The globin from Sulfuriferula presents a chemically mixed site, where aliphatic and aromatic side chains on its helices lie among arginines, glycines and proline-rich loops. A binder must cover the nonpolar parts without leaving polar groups stranded. The starting point is a helical minibinder of 93 residues. All structures and changes in binding described here come from a computational model, and none is measured.

Target sequence: MQIGEPTPRRKLEPLCDKIGRDNVERVVHDFYGRLQADAMMSPFFANMGDFSEHEALIADYWWTVLGGKIDGPRPFDMLGRHRVLNLNMAAFDRWLQVFEETLLTHLSPELAQRWLQMAQGIADTMKRHLQIQG

Starting binder sequence: MDEELKKLKEQFEQSEFIAQSLIDYAKNNDTDDDENDDIYLSFKYLSKQFNELLDELLKIPDPSEEKEELIDEARKIIKELKKIAKKLLKRKR

Predicted complex (target, then binder):
């Protein structure tokens, strides 16, 4: 017997619920700590002050990407931050490498891979936007 | 430009970046059923976010062309998100 069609009314669980809000926050916090300590990436953060507000906004960004609901709209200036940083291709590669290591520290390999795949797709799109706006 | 419109424009641009990133990811990658479900739910909540932004834009009493352009673009993005979400549900094997 074959099941021929997907049914959108089945119990779909968004990736954010499988990961959990606490784990999203831990990943974001740990990730930014690693970037600030990283020899290649730390210069991009030299003049950034209070990261606690930024970490909350970044966690909300990823929560939304992973299918989560946010109470009320929150601005997150992702493009503005990357335009100011003038990131190059090597920096994007290092960013993804550190992100993968962080994900695997906090999550099962399955969940880490699923989040990483979205992050890789977003990074590819950001690279195109920065080249086009140049 | 009105200060409220400026803030909504910034929020729109951030949300548009997320939407375009996920649209590009879904179009350029060979995704399995679990990934399609993940992306579908992300598209669903992004569409809701754009509808909320559209509602806020419509409340601003500024009939400028900048506002009308944002409204038109929001409607375009909502339509594209729904179109791709429908295709993702159909791509299950």

The binder's first helix lies against the target's Tyr61, Val65, Ile122 and Thr125, while its second runs past the target's Leu12, Pro14 and Arg114. Each variant carries one substitution in the binder and is compared with the template, the best design up to that point.

As far as binding the target goes, glutamate in place of Asp38 is predicted to be detrimental. The aspartate, on the second helix, rests on the target's Leu15 and forms a salt bridge with its Arg114. Glutamate keeps the charge but adds a methylene, and the variant cannot be placed reliably on the target. Charge alone therefore seems insufficient here.

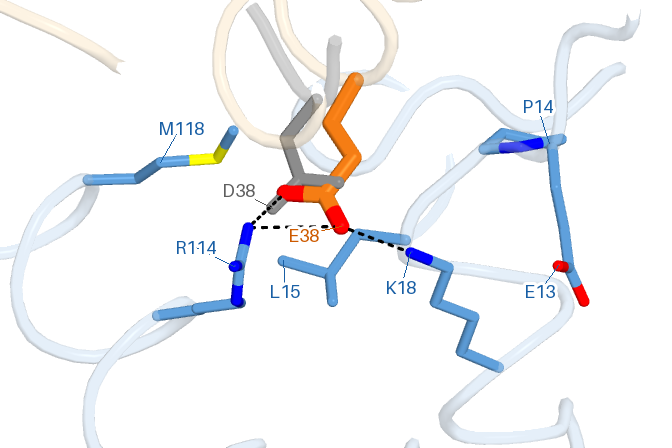
Glutamate (orange) in place of Asp38 (gray), with target residues including Leu15 and Arg114 in blue. The close-ups each come from a single predicted structure, whose polar contacts are dashed; only those that persist from model to model count as bonds in the text.

With asparagine in place of Phe17, on the first helix, predicted binding stays about level. The ring lies against the target's Met78, Leu79, Ile122 and Met126, whereas the amide only grazes its Phe76. The binder shifts, bringing its Leu22 onto the target's Val65 and its Asp24 onto Thr125, which may offset the loss. The template is retained.

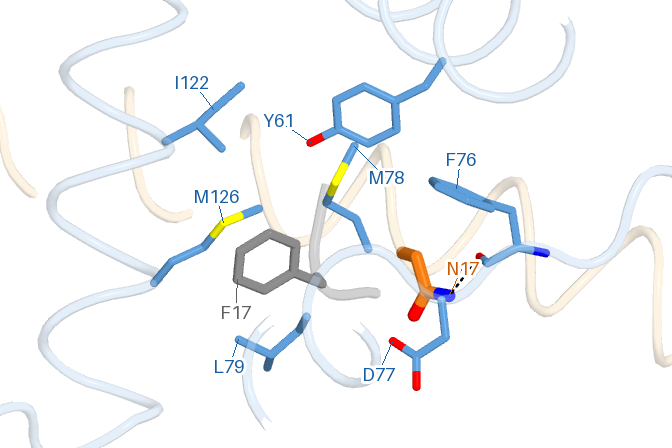
Asparagine in place of Phe17, with the target's Phe76, Met78, Leu79, Ile122 and Met126.

Valine in place of Ile18 appears to improve predicted binding. Both side chains sit on the first helix and meet the target's Tyr61 and Val65, so the contacts do not explain the gain, although the smaller group may fit more easily. This variant becomes the template.

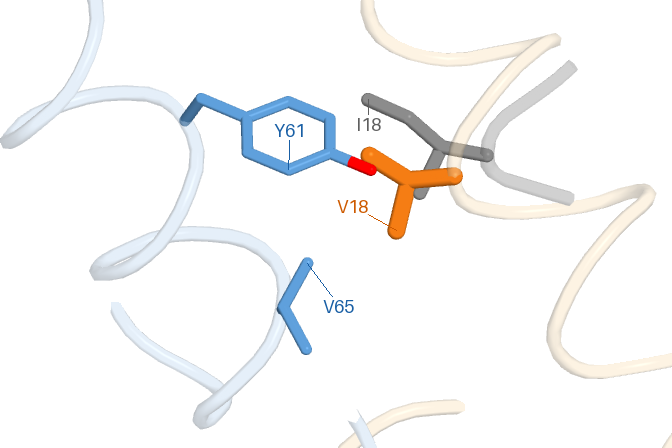
Valine in place of Ile18, with the target's Tyr61 and Val65.

Computed affinity after placing glutamine in place of Asp34 is improved. In the template this second-helix aspartate has no persistent partner, whereas the longer, neutral glutamine lies against the target's Arg114. Elsewhere, the binder's Gln14 and Ser21 gain hydrogen bonds to the target's Arg74 backbone and Tyr61 respectively, and its Leu22 meets the target's Val65. The benefit may thus come partly from better overall seating. Gln34 joins Val18 in the template.

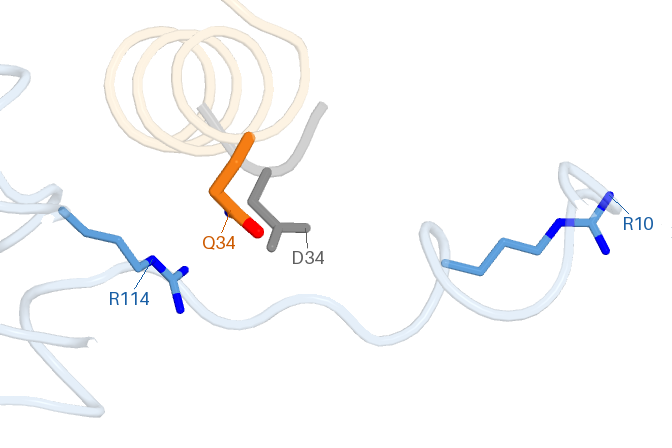
Glutamine in place of Asp34, with the target's Arg10 and Arg114.

For binding, phenylalanine in place of Tyr25 is expected to be detrimental. This first-helix tyrosine hydrogen-bonds to the backbone of the target's Gln117 and covers its Met118, Gly121 and Ile122. Phenylalanine keeps only the glycine contact, suggesting that the hydroxyl holds the ring in position. The binder's Glu35 gains a hydrogen bond to the target's Gln117, but its Gln14 loses the one to Arg74.

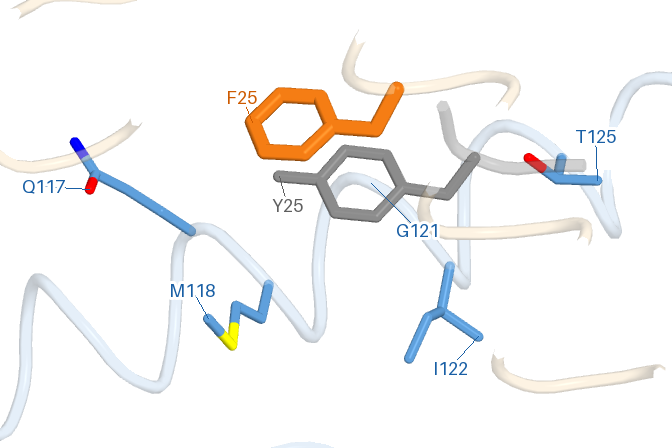
Phenylalanine in place of Tyr25, with the target's Gln117, Met118, Gly121 and Ile122.

With proline in place of Asp38, predicted binding falls sharply. The salt bridge to the target's Arg114 is no longer possible, and no dependable bound arrangement emerges. Proline also lacks a backbone amide hydrogen and may distort the second helix.

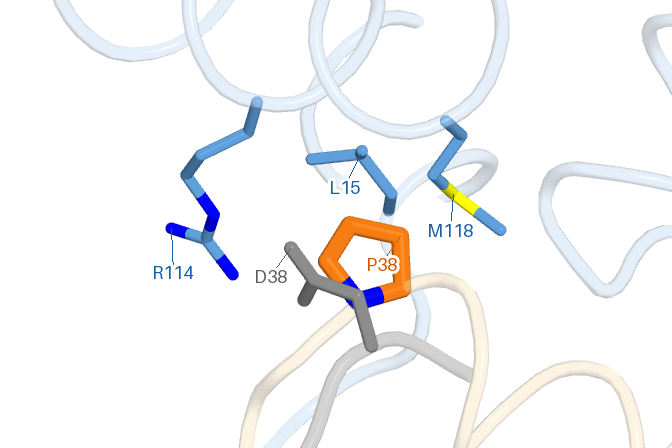
Proline in place of Asp38, laid onto the template's pose, with the target's Leu15, Arg114 and Met118.

Phenylalanine in place of Ile39 appears to impair modelled binding severely. The isoleucine, on the second helix, only brushes the target's Met118, and the ring makes fuller contact with it. However, the binder moves, and its Gln14, Ser21 and Asp24 lose their contacts with the target's Arg74, Tyr61 and Thr125. The added bulk probably levers the first helix out of position.

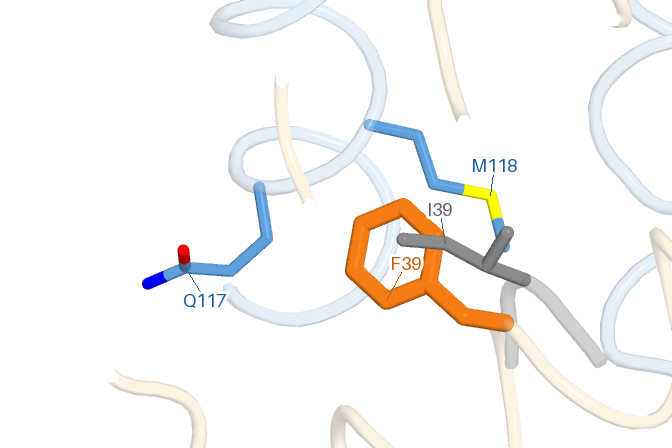
Phenylalanine in place of Ile39, with the target's Gln117 and Met118.

Predicted affinity with phenylalanine in place of Asp38 is greatly reduced. A large neutral ring cannot form the salt bridge with the target's Arg114, and again the binder finds no convincing placement. Taken with glutamate and proline, this suggests that the position needs both a negative charge and a short reach.

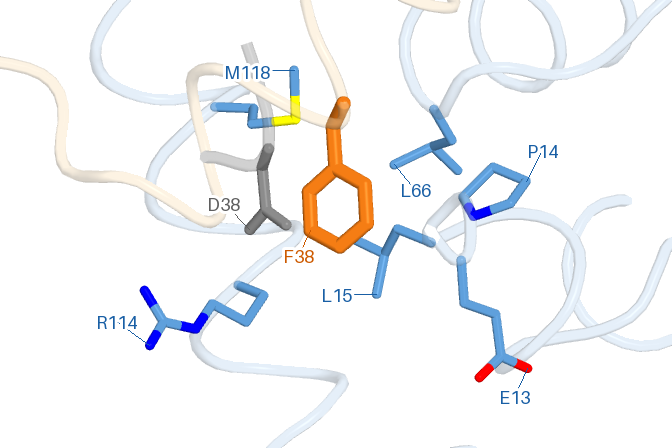
Phenylalanine in place of Asp38, with the target's Leu15, Leu66, Arg114 and Met118.

As regards binding, methionine in place of Glu35 is computed to be detrimental. This second-helix glutamate lies against the target's Gln117, and methionine touches both that residue and Arg114. Yet the binder's Gln14, Ser21 and Tyr25 all lose their hydrogen bonds to the target, which apparently outweighs the extra nonpolar contact.

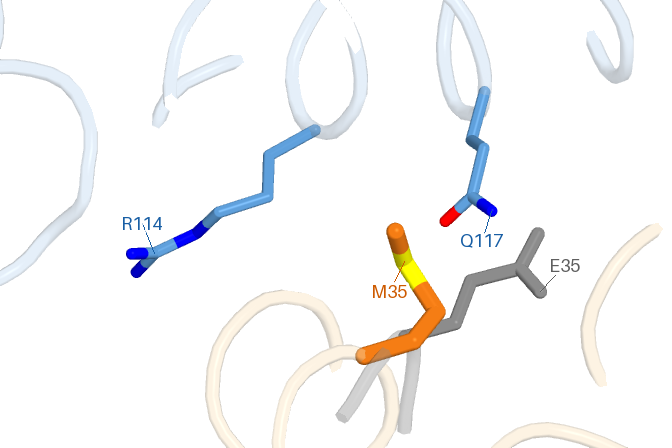
Methionine in place of Glu35, with the target's Arg114 and Gln117.

With valine in place of Glu10, early in the first helix, expected binding hardly moves. Glutamate skims the target's loop from Pro73 to Pro75, while valine meets its Asp77. The binder's Asn28 and Tyr45 gain contacts with the target's Arg128 and Gly68, but its Glu13 nears the like-charged Asp77 and its Gln14 loses the bond to Arg74. These changes may cancel, and the template stands.

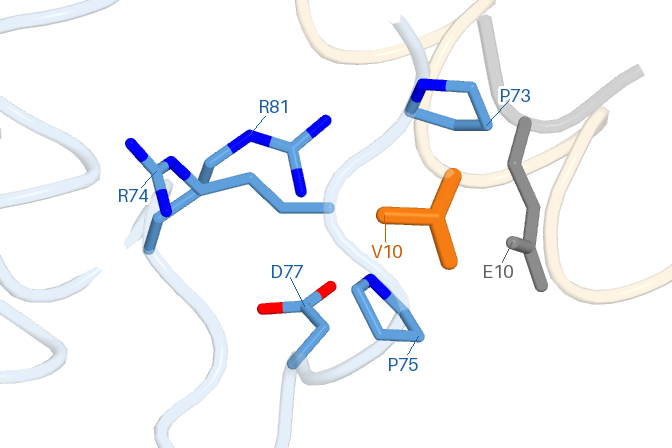
Valine in place of Glu10, with the target's Pro73, Arg74, Pro75 and Asp77.

Histidine in place of Asp24 appears to have little effect on predicted binding, and it is not carried forward. Either residue rests on the target's Thr125 from the first helix, so the charge seems dispensable. The bond from the binder's Gln14 to the target's Arg74 again disappears at no evident cost, which argues that it matters little.

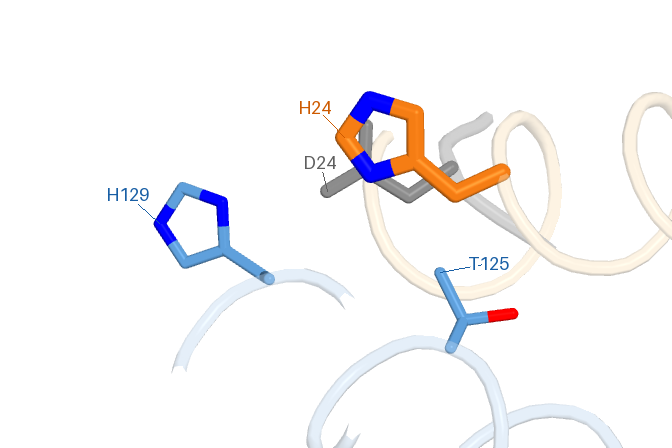
Histidine in place of Asp24, with the target's Thr125 and His129.

Modelled affinity with phenylalanine in place of Leu46 is greatly reduced. The leucine, on the second helix, touches the target's Thr64, but the ring finds no lasting partner. The binder shifts so that its Tyr45 takes over Thr64 and its Lys48 approaches the target's like-charged Lys69. The binder's Phe17 and Ser21 lose the target's Tyr61 and its Val18 loses Thr64, so the ring seems to unseat the first helix.

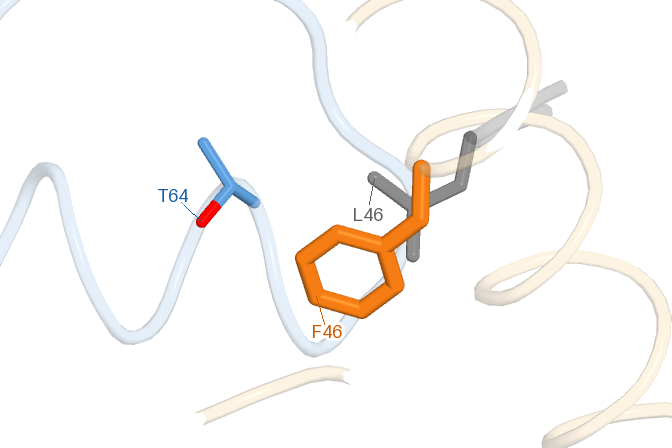
Phenylalanine in place of Leu46, with the target's Thr64.

In terms of binding, tyrosine in place of Glu35 is predicted to be detrimental. The contact with the target's Gln117 survives, but the binder's Gln14, Ser21 and Leu22 lose their contacts with the target's Arg74, Tyr61 and Val65. As with methionine, a larger, uncharged residue here seems to disturb the first helix, although the contacts do not show how.

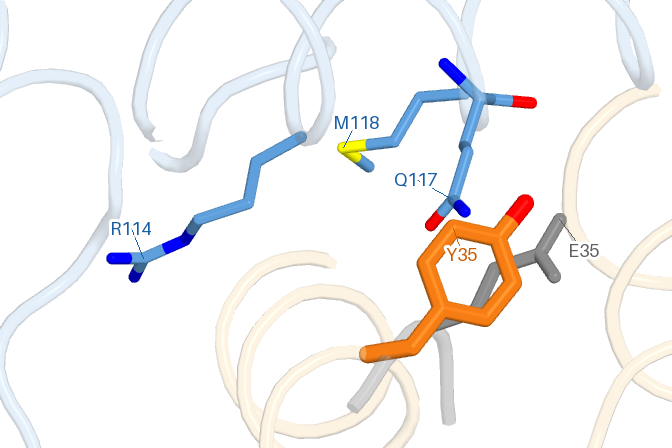
Tyrosine in place of Glu35, with the target's Arg114, Gln117 and Met118.

With tyrosine in place of Leu46, computed binding goes down. Where leucine simply touches the target's Thr64, tyrosine hydrogen-bonds to it and reaches Arg74. The binder moves and gains contacts, including a salt bridge from its Glu13 to the target's Arg81, but its Gln14, Phe17 and Val18 lose the target's Arg74, Tyr61 and Thr64. Both aromatic residues thus displace the binder, and the hydroxyl may soften the penalty.

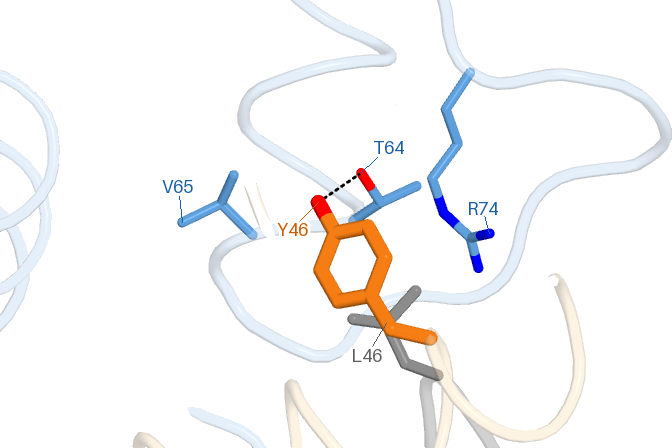
Tyrosine in place of Leu46, with the target's Thr64, Val65 and Arg74.

Tryptophan in place of Ser42 appears to impair predicted binding greatly. The serine, on the second helix, hydrogen-bonds to the backbone of the target's Val65. The indole instead contacts the target's Val65, Met118 and Ile122, with the binder in a different pose altogether. The original arrangement probably has no room for so large a group.

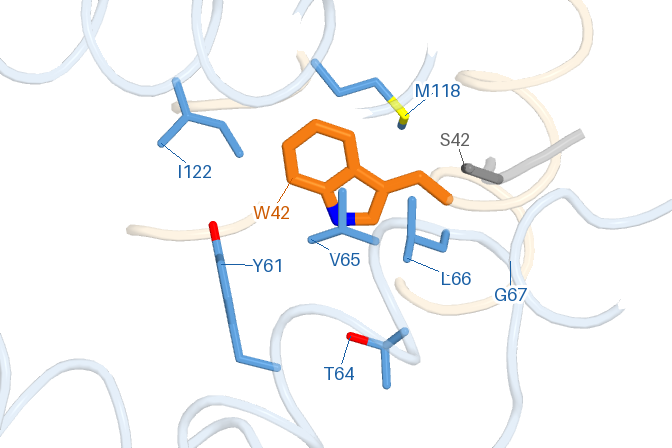
Tryptophan in place of Ser42, with the target's Val65, Met118 and Ile122.

Expected affinity with asparagine in place of Ser21 is improved. This first-helix serine touches and hydrogen-bonds to the target's Tyr61. Asparagine preserves the bond and also reaches the target's Ile122, plausibly tying two parts of the site together. Asn21 is carried into the template.

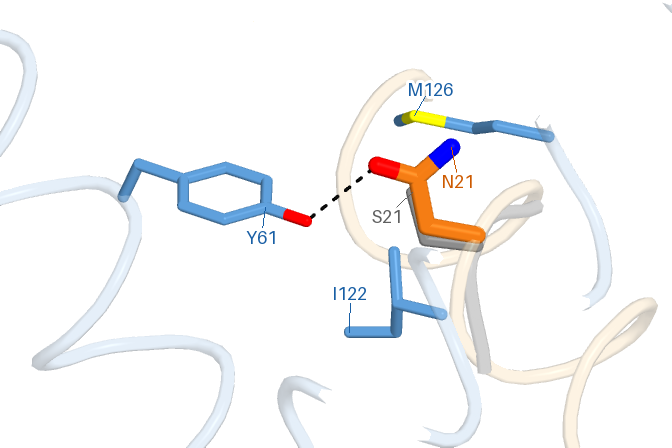
Asparagine in place of Ser21, with the target's Tyr61, Ile122 and Met126.

As far as binding goes, leucine in place of Gln14 is predicted to be neutral. In the current template this first-helix glutamine lies on the target's Ile70, whereas leucine meets its Asp60 and Tyr61. The binder's Gln11 gains a hydrogen bond to the target's Ile70 backbone, while its Asn28 loses one to Arg128. The exchange seems even, and the template is kept.

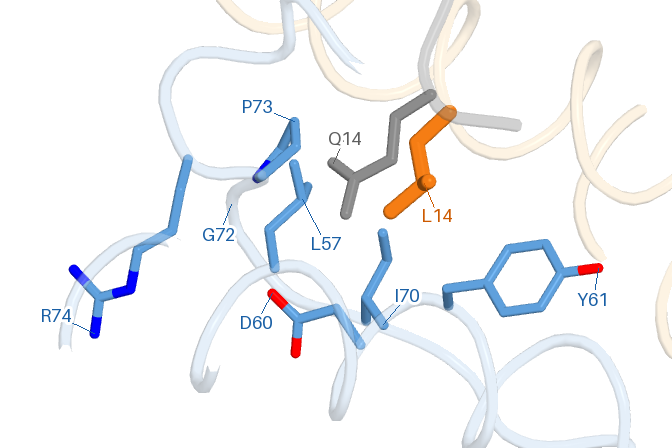
Leucine in place of Gln14, with the target's Asp60, Tyr61 and Ile70.

The best design therefore combines Val18, Asn21 and Gln34. Its interface is modelled with confidence, and its predicted binding is far better than that of the starting design.

Final binder sequence: MDEELKKLKEQFEQSEFVAQNLIDYAKNNDTDDQENDDIYLSFKYLSKQFNELLDELLKIPDPSEEKEELIDEARKIIKELKKIAKKLLKRKR

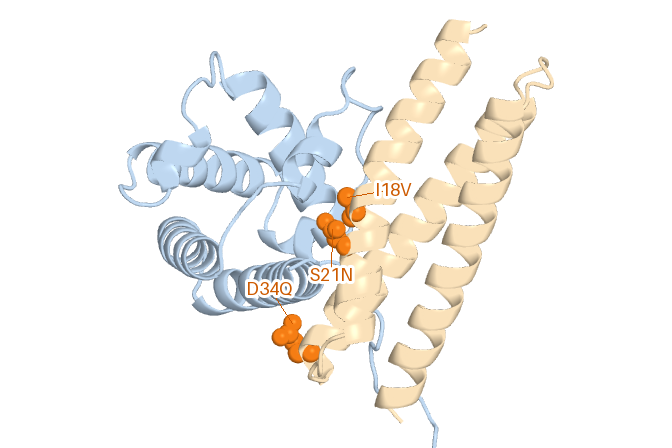
The final complex, with the target in pale blue, the binder in pale orange and the substituted side chains as orange spheres.

Against this target, the predictions favor compact side chains and well-placed hydrogen bonds. On the binder's first helix, they favor a small branched residue at position 18 against the target's Tyr61 and Val65, asparagine at 21 between its Tyr61 and Ile122, and tyrosine at 25, bonded to its Gln117 backbone. On the second helix, they favor glutamine at 34 and aspartate at 38, both against the target's Arg114, with glutamate at 35 beside its Gln117 and serine at 42 bonded to its Val65 backbone. Binder positions 10, 14, 17 and 24 each tolerate the one alternative tried. The changes to avoid are replacing Asp38, removing the hydroxyl of Tyr25, putting a large uncharged residue at 35, and introducing aromatic bulk at 39, 42 or 46, where any local gain in contact tends to come at the expense of the binder's seating as a whole.